# Substitutions in a minibinder against an aminotransferase domain protein

The target was an aminotransferase class I/class II large domain-containing protein.

Target sequence: MVPLPVQNAMVAALSDESHVQQQSARYQNRRSILMPALTKSGFTIKHSEAGLYIWCTRNEDCWQSVDWFAALGVLVTPGSFYGDPSFIRIALTARDEQIKSVAERISA

Starting binder sequence: MSESELLRRYLKKVVPAVLRFRRSGSEEDEPIFLDFPDAFLGSDPENDEESFIRIVEEMAKRELQ

In silico complex, binder last:
């Protein structure tokens, strides 16, 4: 099963492979830190889209999920912005140290 | 629900959380914006995220006064 980011990176490789590889590696590392913590907290991953976003749900209203994250000082995007009120969106654009802190906070 | 209503609901949750965690005084307890609504997206995602964080932090400071 080939992830969509891998397919797109193969198409773009002819233009700037070094920069694309460095960015992809950062996002893959952050994803590998966050996804286990999300799963342990009860979230099911719907999509881990090309590069930047994770879509996940805990089978509850997304605003309940937002409240749960906010109680830990973590701010996420409710899926209601995109017509999916049981999901949240999470970006991988935060700094590595912040990603590790989030994983620690939600794993406790 | 309109985008305005979604943003208002979002901000009602976000601003108190920012205030609470900034009051801790610890950098390890800083609020972390793991994502933000597309309503703040412009032409440069890195600038959009920084601008959104700055707006929420300014709103949080005003709530303290």
């Amino acid at each position: 099963m080939v992830p969509l980011p891998v397919q797109n990176a193969m198409v773009a490789a002819l233009s700037d492979e070094s920069h694309v590889q460095q960015q992809s590696a950062r996002y893959q590392n952050r994803r590998s830190i966050l996804m286990p913590a999300l799963t342990k907290s009860g979230f099911t991953i719907k999509h881990s889209e090309a590069g930047l976003y994770i879509w996940c749900t805990r089978n509850e209203d997304c605003w309940q999920s937002v409240d749960w994250f906010a109680a830990l000082g973590v701010l996420v995007t409710p899926g209601s912005f995109y017509g999916d009120p049981s999901f949240i969106r999470i970006a991988l654009t935060a700094r590595d140290e912040q990603i590790k802190s989030v994983a620690e906070r939600i794993s406790a | 629900m309109s985008e305005s209503e979604l943003l208002r609901r979002y901000l009602k949750k976000v601003v108190p959380a920012v205030l609470r965690f900034r009051r801790s005084g610890s950098e390890e307890d800083e609020p972390i914006f793991l994502d933000f609504p597309d309503a703040f997206l412009g032409s440069d995602p890195e600038n959009d995220e920084e601008s959104f964080i700055r707006i929420v932090e300014e709103m949080a400071k005003r709530e303290l006064q």

All structures and effects on binding are computed predictions, not measurements.

## The binder loop and the adjoining helix

The first variant, P37N in the binder loop, was predicted to destabilize the complex. Proline had rested against target F81, whereas asparagine found no lasting partner, and nearby binder D35 lost its backbone hydrogen bond with target L75 and its packing against target R89 and I90. The rigid proline ring may both cover F81 and hold the loop in shape. The starting design remained the running best.

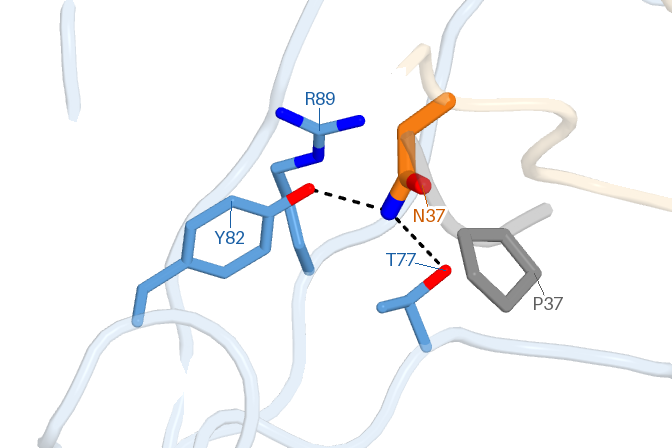
Binder P37N near target T77, Y82 and R89, with the old binder laid onto the new pose, the old side chain gray, the new one orange and target residues blue. The close-ups each come from a single predicted structure, whose polar contacts are dashed; the text goes by what most predictions agree on, which may be fewer bonds.

Together, A17M in the binder's first helix and F36I in the loop were predicted to be helpful, and both were carried forward. Alanine had reached only target A70, while the longer methionine also met G73 and L75. Binder residue 36 kept its backbone hydrogen bond to target R89 but lost the one to T77. Wider nonpolar coverage by methionine is a plausible explanation, although neither substitution was tested alone.

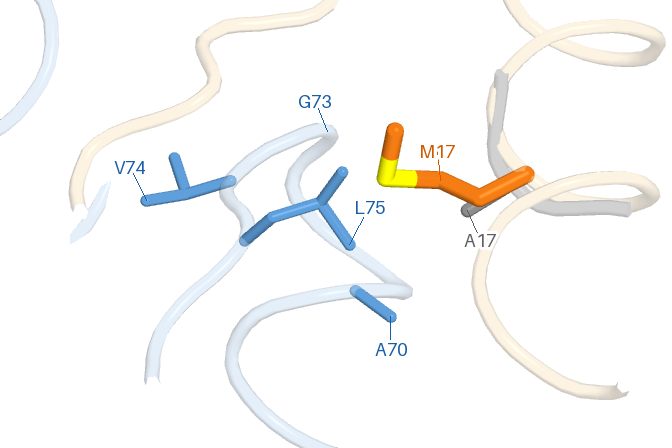
Binder A17M with target A70, G73, V74 and L75.

The loop pair E30W and P31L was about level with the running best by the score and was not kept. Tryptophan preserved the hydrogen bond to target R105, which came from the binder backbone and so needed no particular side chain. Leucine packed against target G73 and L75, where proline had only grazed G73. Binder M17, R20 and F21 each lost a contact, perhaps offsetting that gain.

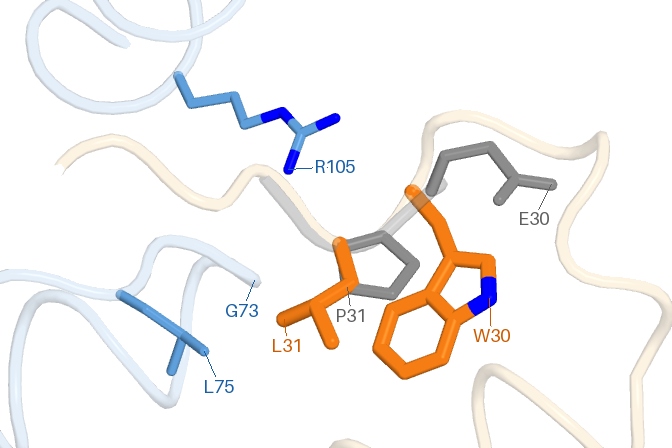
Binder E30W and P31L beside target G73, L75 and R105.

Combining R9L in the helix with P37G in the loop was predicted to be very harmful, and the pair was dropped. Binder R9 had lain against target W63, and binder P37 against target T77 and F81. The variant could not be placed reliably on the target, so its contacts were unknown. Flexible glycine may have loosened the loop, consistent with the earlier replacement of this proline.

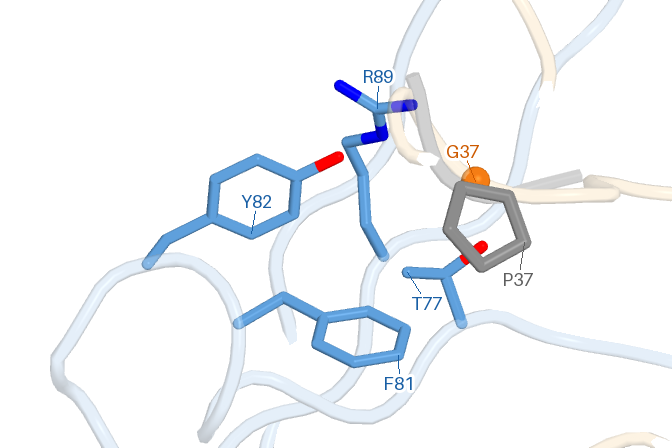
Binder P37G with target T77, F81, Y82 and R89.

L19V, in the first helix, was superior by the score and joined the running best. Neither leucine nor valine made steady contact with the target. Target L75 gained packing from binder Y10 and lost it from binder M17, an exchange that did not clearly explain the result.

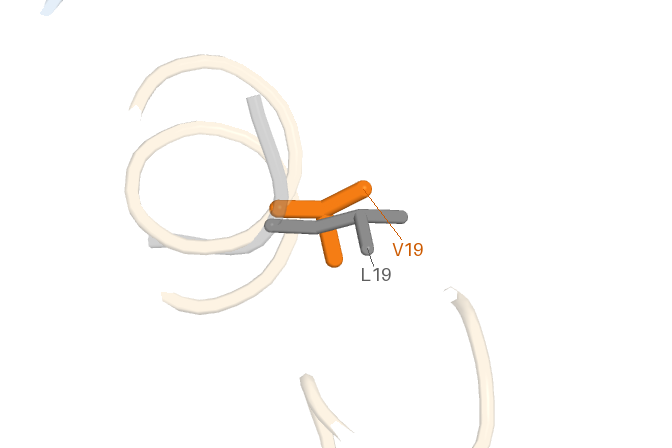
Binder L19V, with no target residue close enough to be drawn.

## The helix face over target W63 and F81

The helix substitutions E3L and Y10W were predicted to destabilize the complex greatly and were discarded. Leucine added packing against target F81. Tryptophan kept tyrosine's contacts with target W63, L75, P78 and F81 and added a hydrogen bond to the backbone of V76, while binder R20 lost its bond to the backbone of target A70. The larger ring may have displaced the helix, but the contacts did not account for so large a penalty.

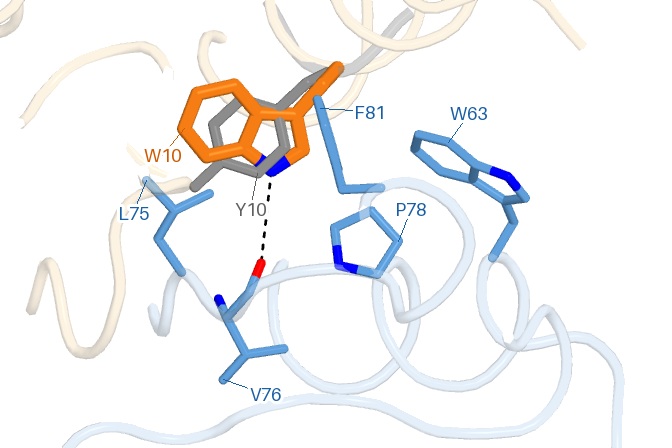
Binder Y10W among target W63, L75, V76, P78 and F81.

A variant carrying R9L and F33Y was predicted to be harmless, with no advantage, and the running best stood. Leucine packed against target W63 as arginine had, and tyrosine preserved the loop's aromatic contact with target L75. This tolerance suggested that P37G was the more damaging partner when R9L was first tried.

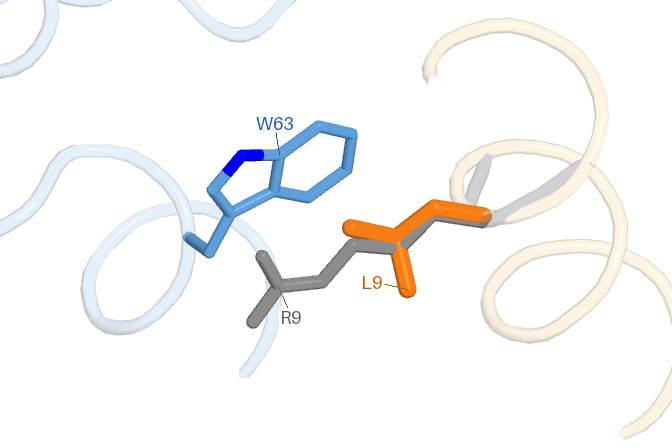
Binder R9L next to target W63.

Pairing L6I with F33Y gave a variant that was inferior by the score and was set aside. In the helix, isoleucine retained target S80 and F81 and also reached W63, while binder F21 lost target A71. Binder Y33 again lay against target L75. Since F33Y had been tolerated in the previous pair, L6I was the likelier cause, possibly because a β-branched side chain suits a helix less well than leucine.

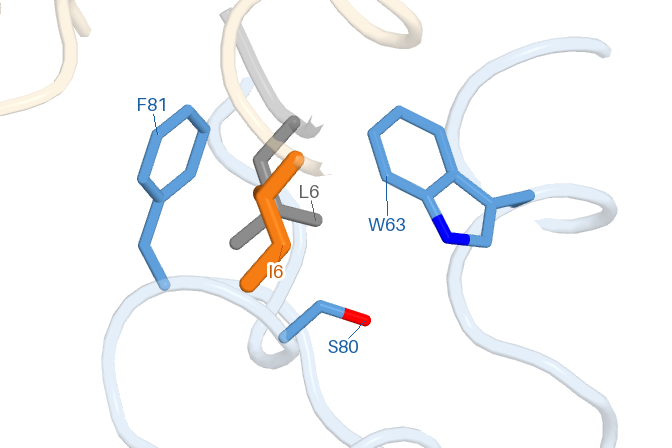
Binder L6I with target W63, S80 and F81.

## The helix ends and the pocket by target V102

F21Y, late in the first helix, was predicted to leave stability about unchanged and was not adopted. Phenylalanine had covered target A71, L72 and G73, whereas tyrosine held no steady contact. That packing therefore appeared to contribute little.

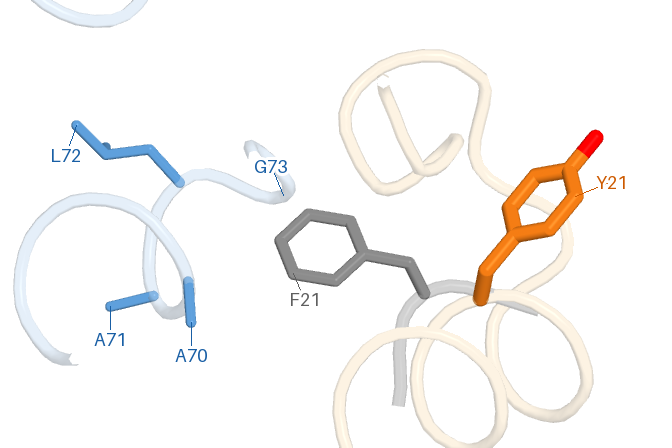
Binder F21Y near target A70, A71, L72 and G73.

Near the other end of the helix, L7W was predicted to be harmful, so leucine stayed. Both side chains touched only target F81, and binder R20 lost its hydrogen bond to the backbone of target A70. The bulky indole gained no new partner and may have disturbed the seating of the helix.

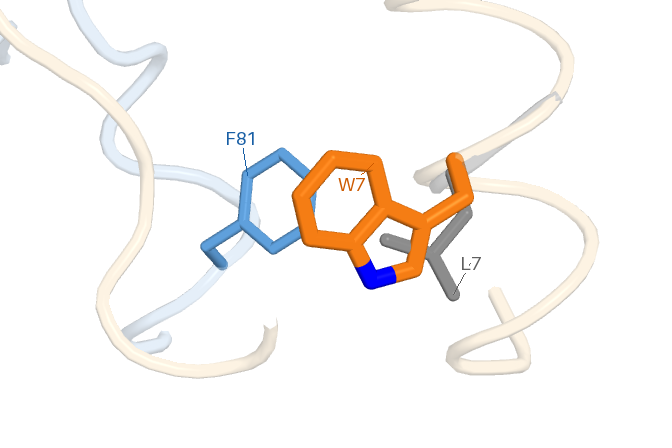
Binder L7W beside target F81.

The loop substitution L34K was far inferior by the score and was rejected. Leucine had sat among target V74, I90 and V102. Lysine kept the backbone pairing with target L75, exchanged I90 for A94 and formed a hydrogen bond to the backbone of A91, while binder F21 lost its target contacts. The new bond probably could not repay the cost of placing a charge in this hydrophobic pocket.

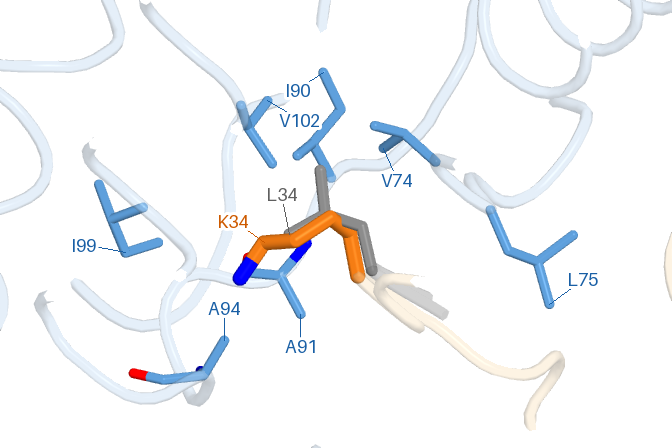
Binder L34K among target V74, L75, I90, A91, A94, I99 and V102.

## The central aromatic contact and the interface rim

Y10F in the helix and E30R in the loop were jointly predicted to stabilize the complex, and both entered the running best. Phenylalanine kept the contacts with target W63, L75, P78 and F81, and arginine kept the backbone hydrogen bond to target R105. Binder M17 regained target L75, while binder F21 left the target surface. Removing the hydroxyl may have suited the largely nonpolar site, but its effect could not be separated from that of the charge reversal.

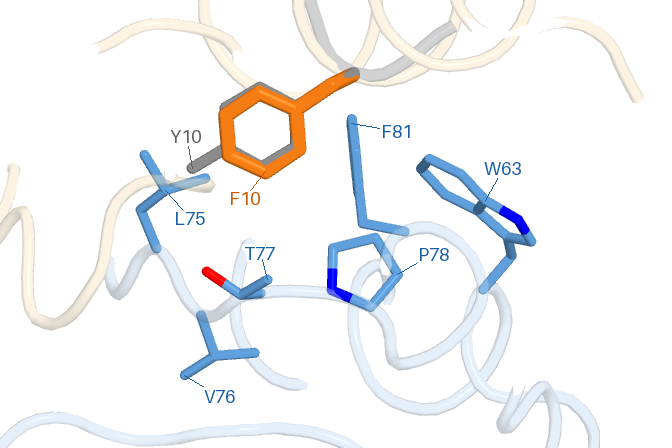
Binder Y10F among target W63, L75, V76, T77, P78 and F81.

The next variant, R9A with F40I, was predicted to be harmful and was not retained. Alanine still touched target W63, and binder loop position 40 had no steady target contact before or after. Alanine may have covered W63 less fully than arginine or leucine, or F40 may have supported the binder's own fold. The contacts did not settle which.

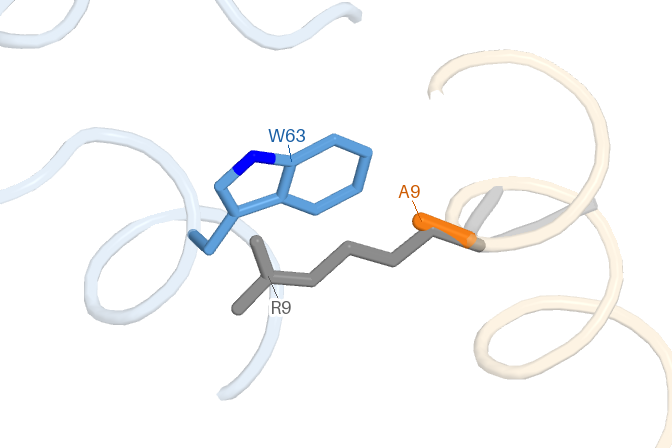
Binder R9A next to target W63.

F21Y, tried again on the current running best, was inferior by the score, and phenylalanine stayed. This time neither ring had a steady target contact, but binder M17 lost target L75, and binder R20 lost its hydrogen bond to target A70 and its packing on A71. The penalty seemed indirect and, given the earlier neutral result, dependent on the surrounding sequence.

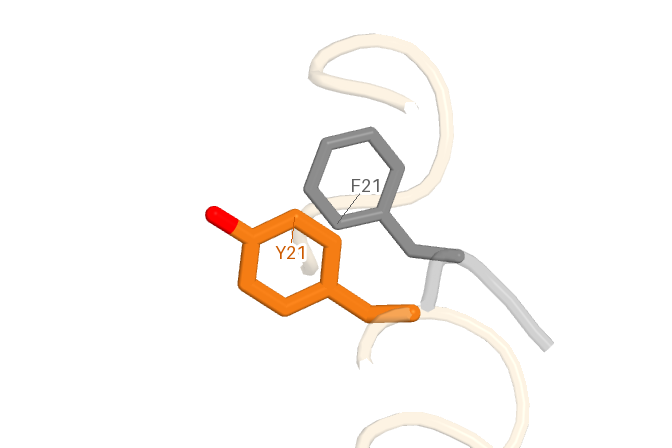
Binder F21Y, with no target residue near enough to be shown.

L7M in the helix and E28A in the loop were together predicted to be helpful and became part of the running best. Methionine kept leucine's contact with target F81, and its slender, flexible chain may fit there more easily than tryptophan. Alanine only brushed target L72 and R105, giving up a backbone hydrogen bond to the latter. These contacts did not explain the gain or show which substitution supplied it.

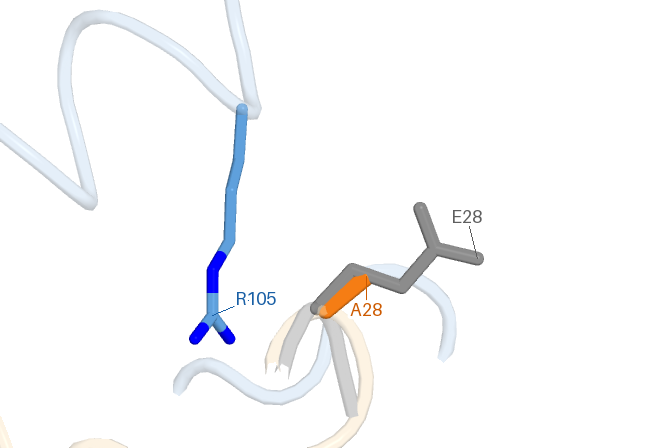
Binder E28A near target R105.

F10I combined with I36L was predicted to destabilize the complex severely, and neither was kept. Isoleucine at binder position 10 retained target W63, L75 and P78 but no longer reached F81. Leucine at position 36 lost the backbone hydrogen bond to target R89 and only skimmed the surface. Contacts also shifted along the helix, suggesting that both helix and loop had moved, though either substitution could have been responsible.

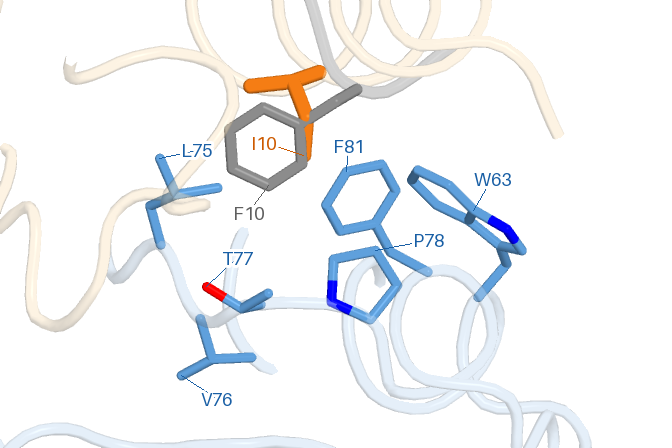
Binder F10I among target W63, L75, V76, T77, P78 and F81.

## The interface as a whole

The overall best design carried L7M, Y10F, A17M, L19V, E28A, E30R and F36I. It was far superior to the starting design by the score, and its interface was predicted with confidence.

Final binder sequence: MSESELMRRFLKKVVPMVVRFRRSGSEADRPIFLDIPDAFLGSDPENDEESFIRIVEEMAKRELQ

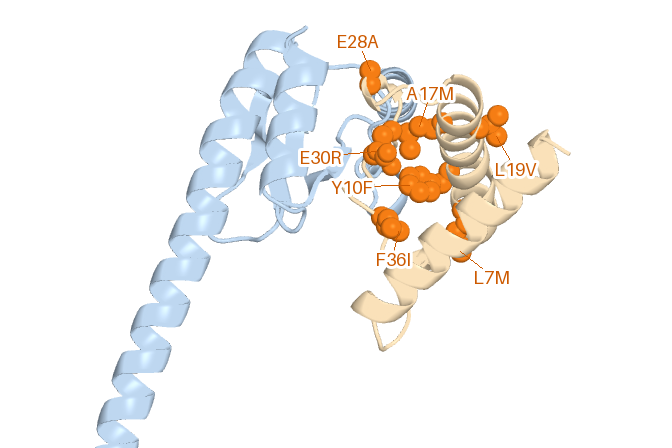
The whole final complex, with the target pale blue, the binder pale orange and side chains that differ from the start shown as orange spheres.

The predictions favor a helix that lays nonpolar side chains across target W63, L75, P78 and F81. In the binder, that means phenylalanine at position 10, leucine at 6, methionine at 7 and 17, and a side chain such as arginine or leucine at 9, although most of these preferences came from paired substitutions. Alongside them, binder K13 forms a salt bridge with target D67, and binder R20 bonds to the backbone of target A70 and A71.

In the loop, the favored design pairs the backbone of binder I32, L34 and D35 with target G73 and L75. Binder position 34 suits a hydrophobic side chain and position 37 a proline, while the acidic D35 and D38 form salt bridges with target R89. The predictions argue against lysine at binder position 34, loss of proline at 37 and tryptophan at 7, and less directly against tryptophan or isoleucine at 10 and isoleucine at 6. They favor preserving the fit of helix and loop over simply adding contacts.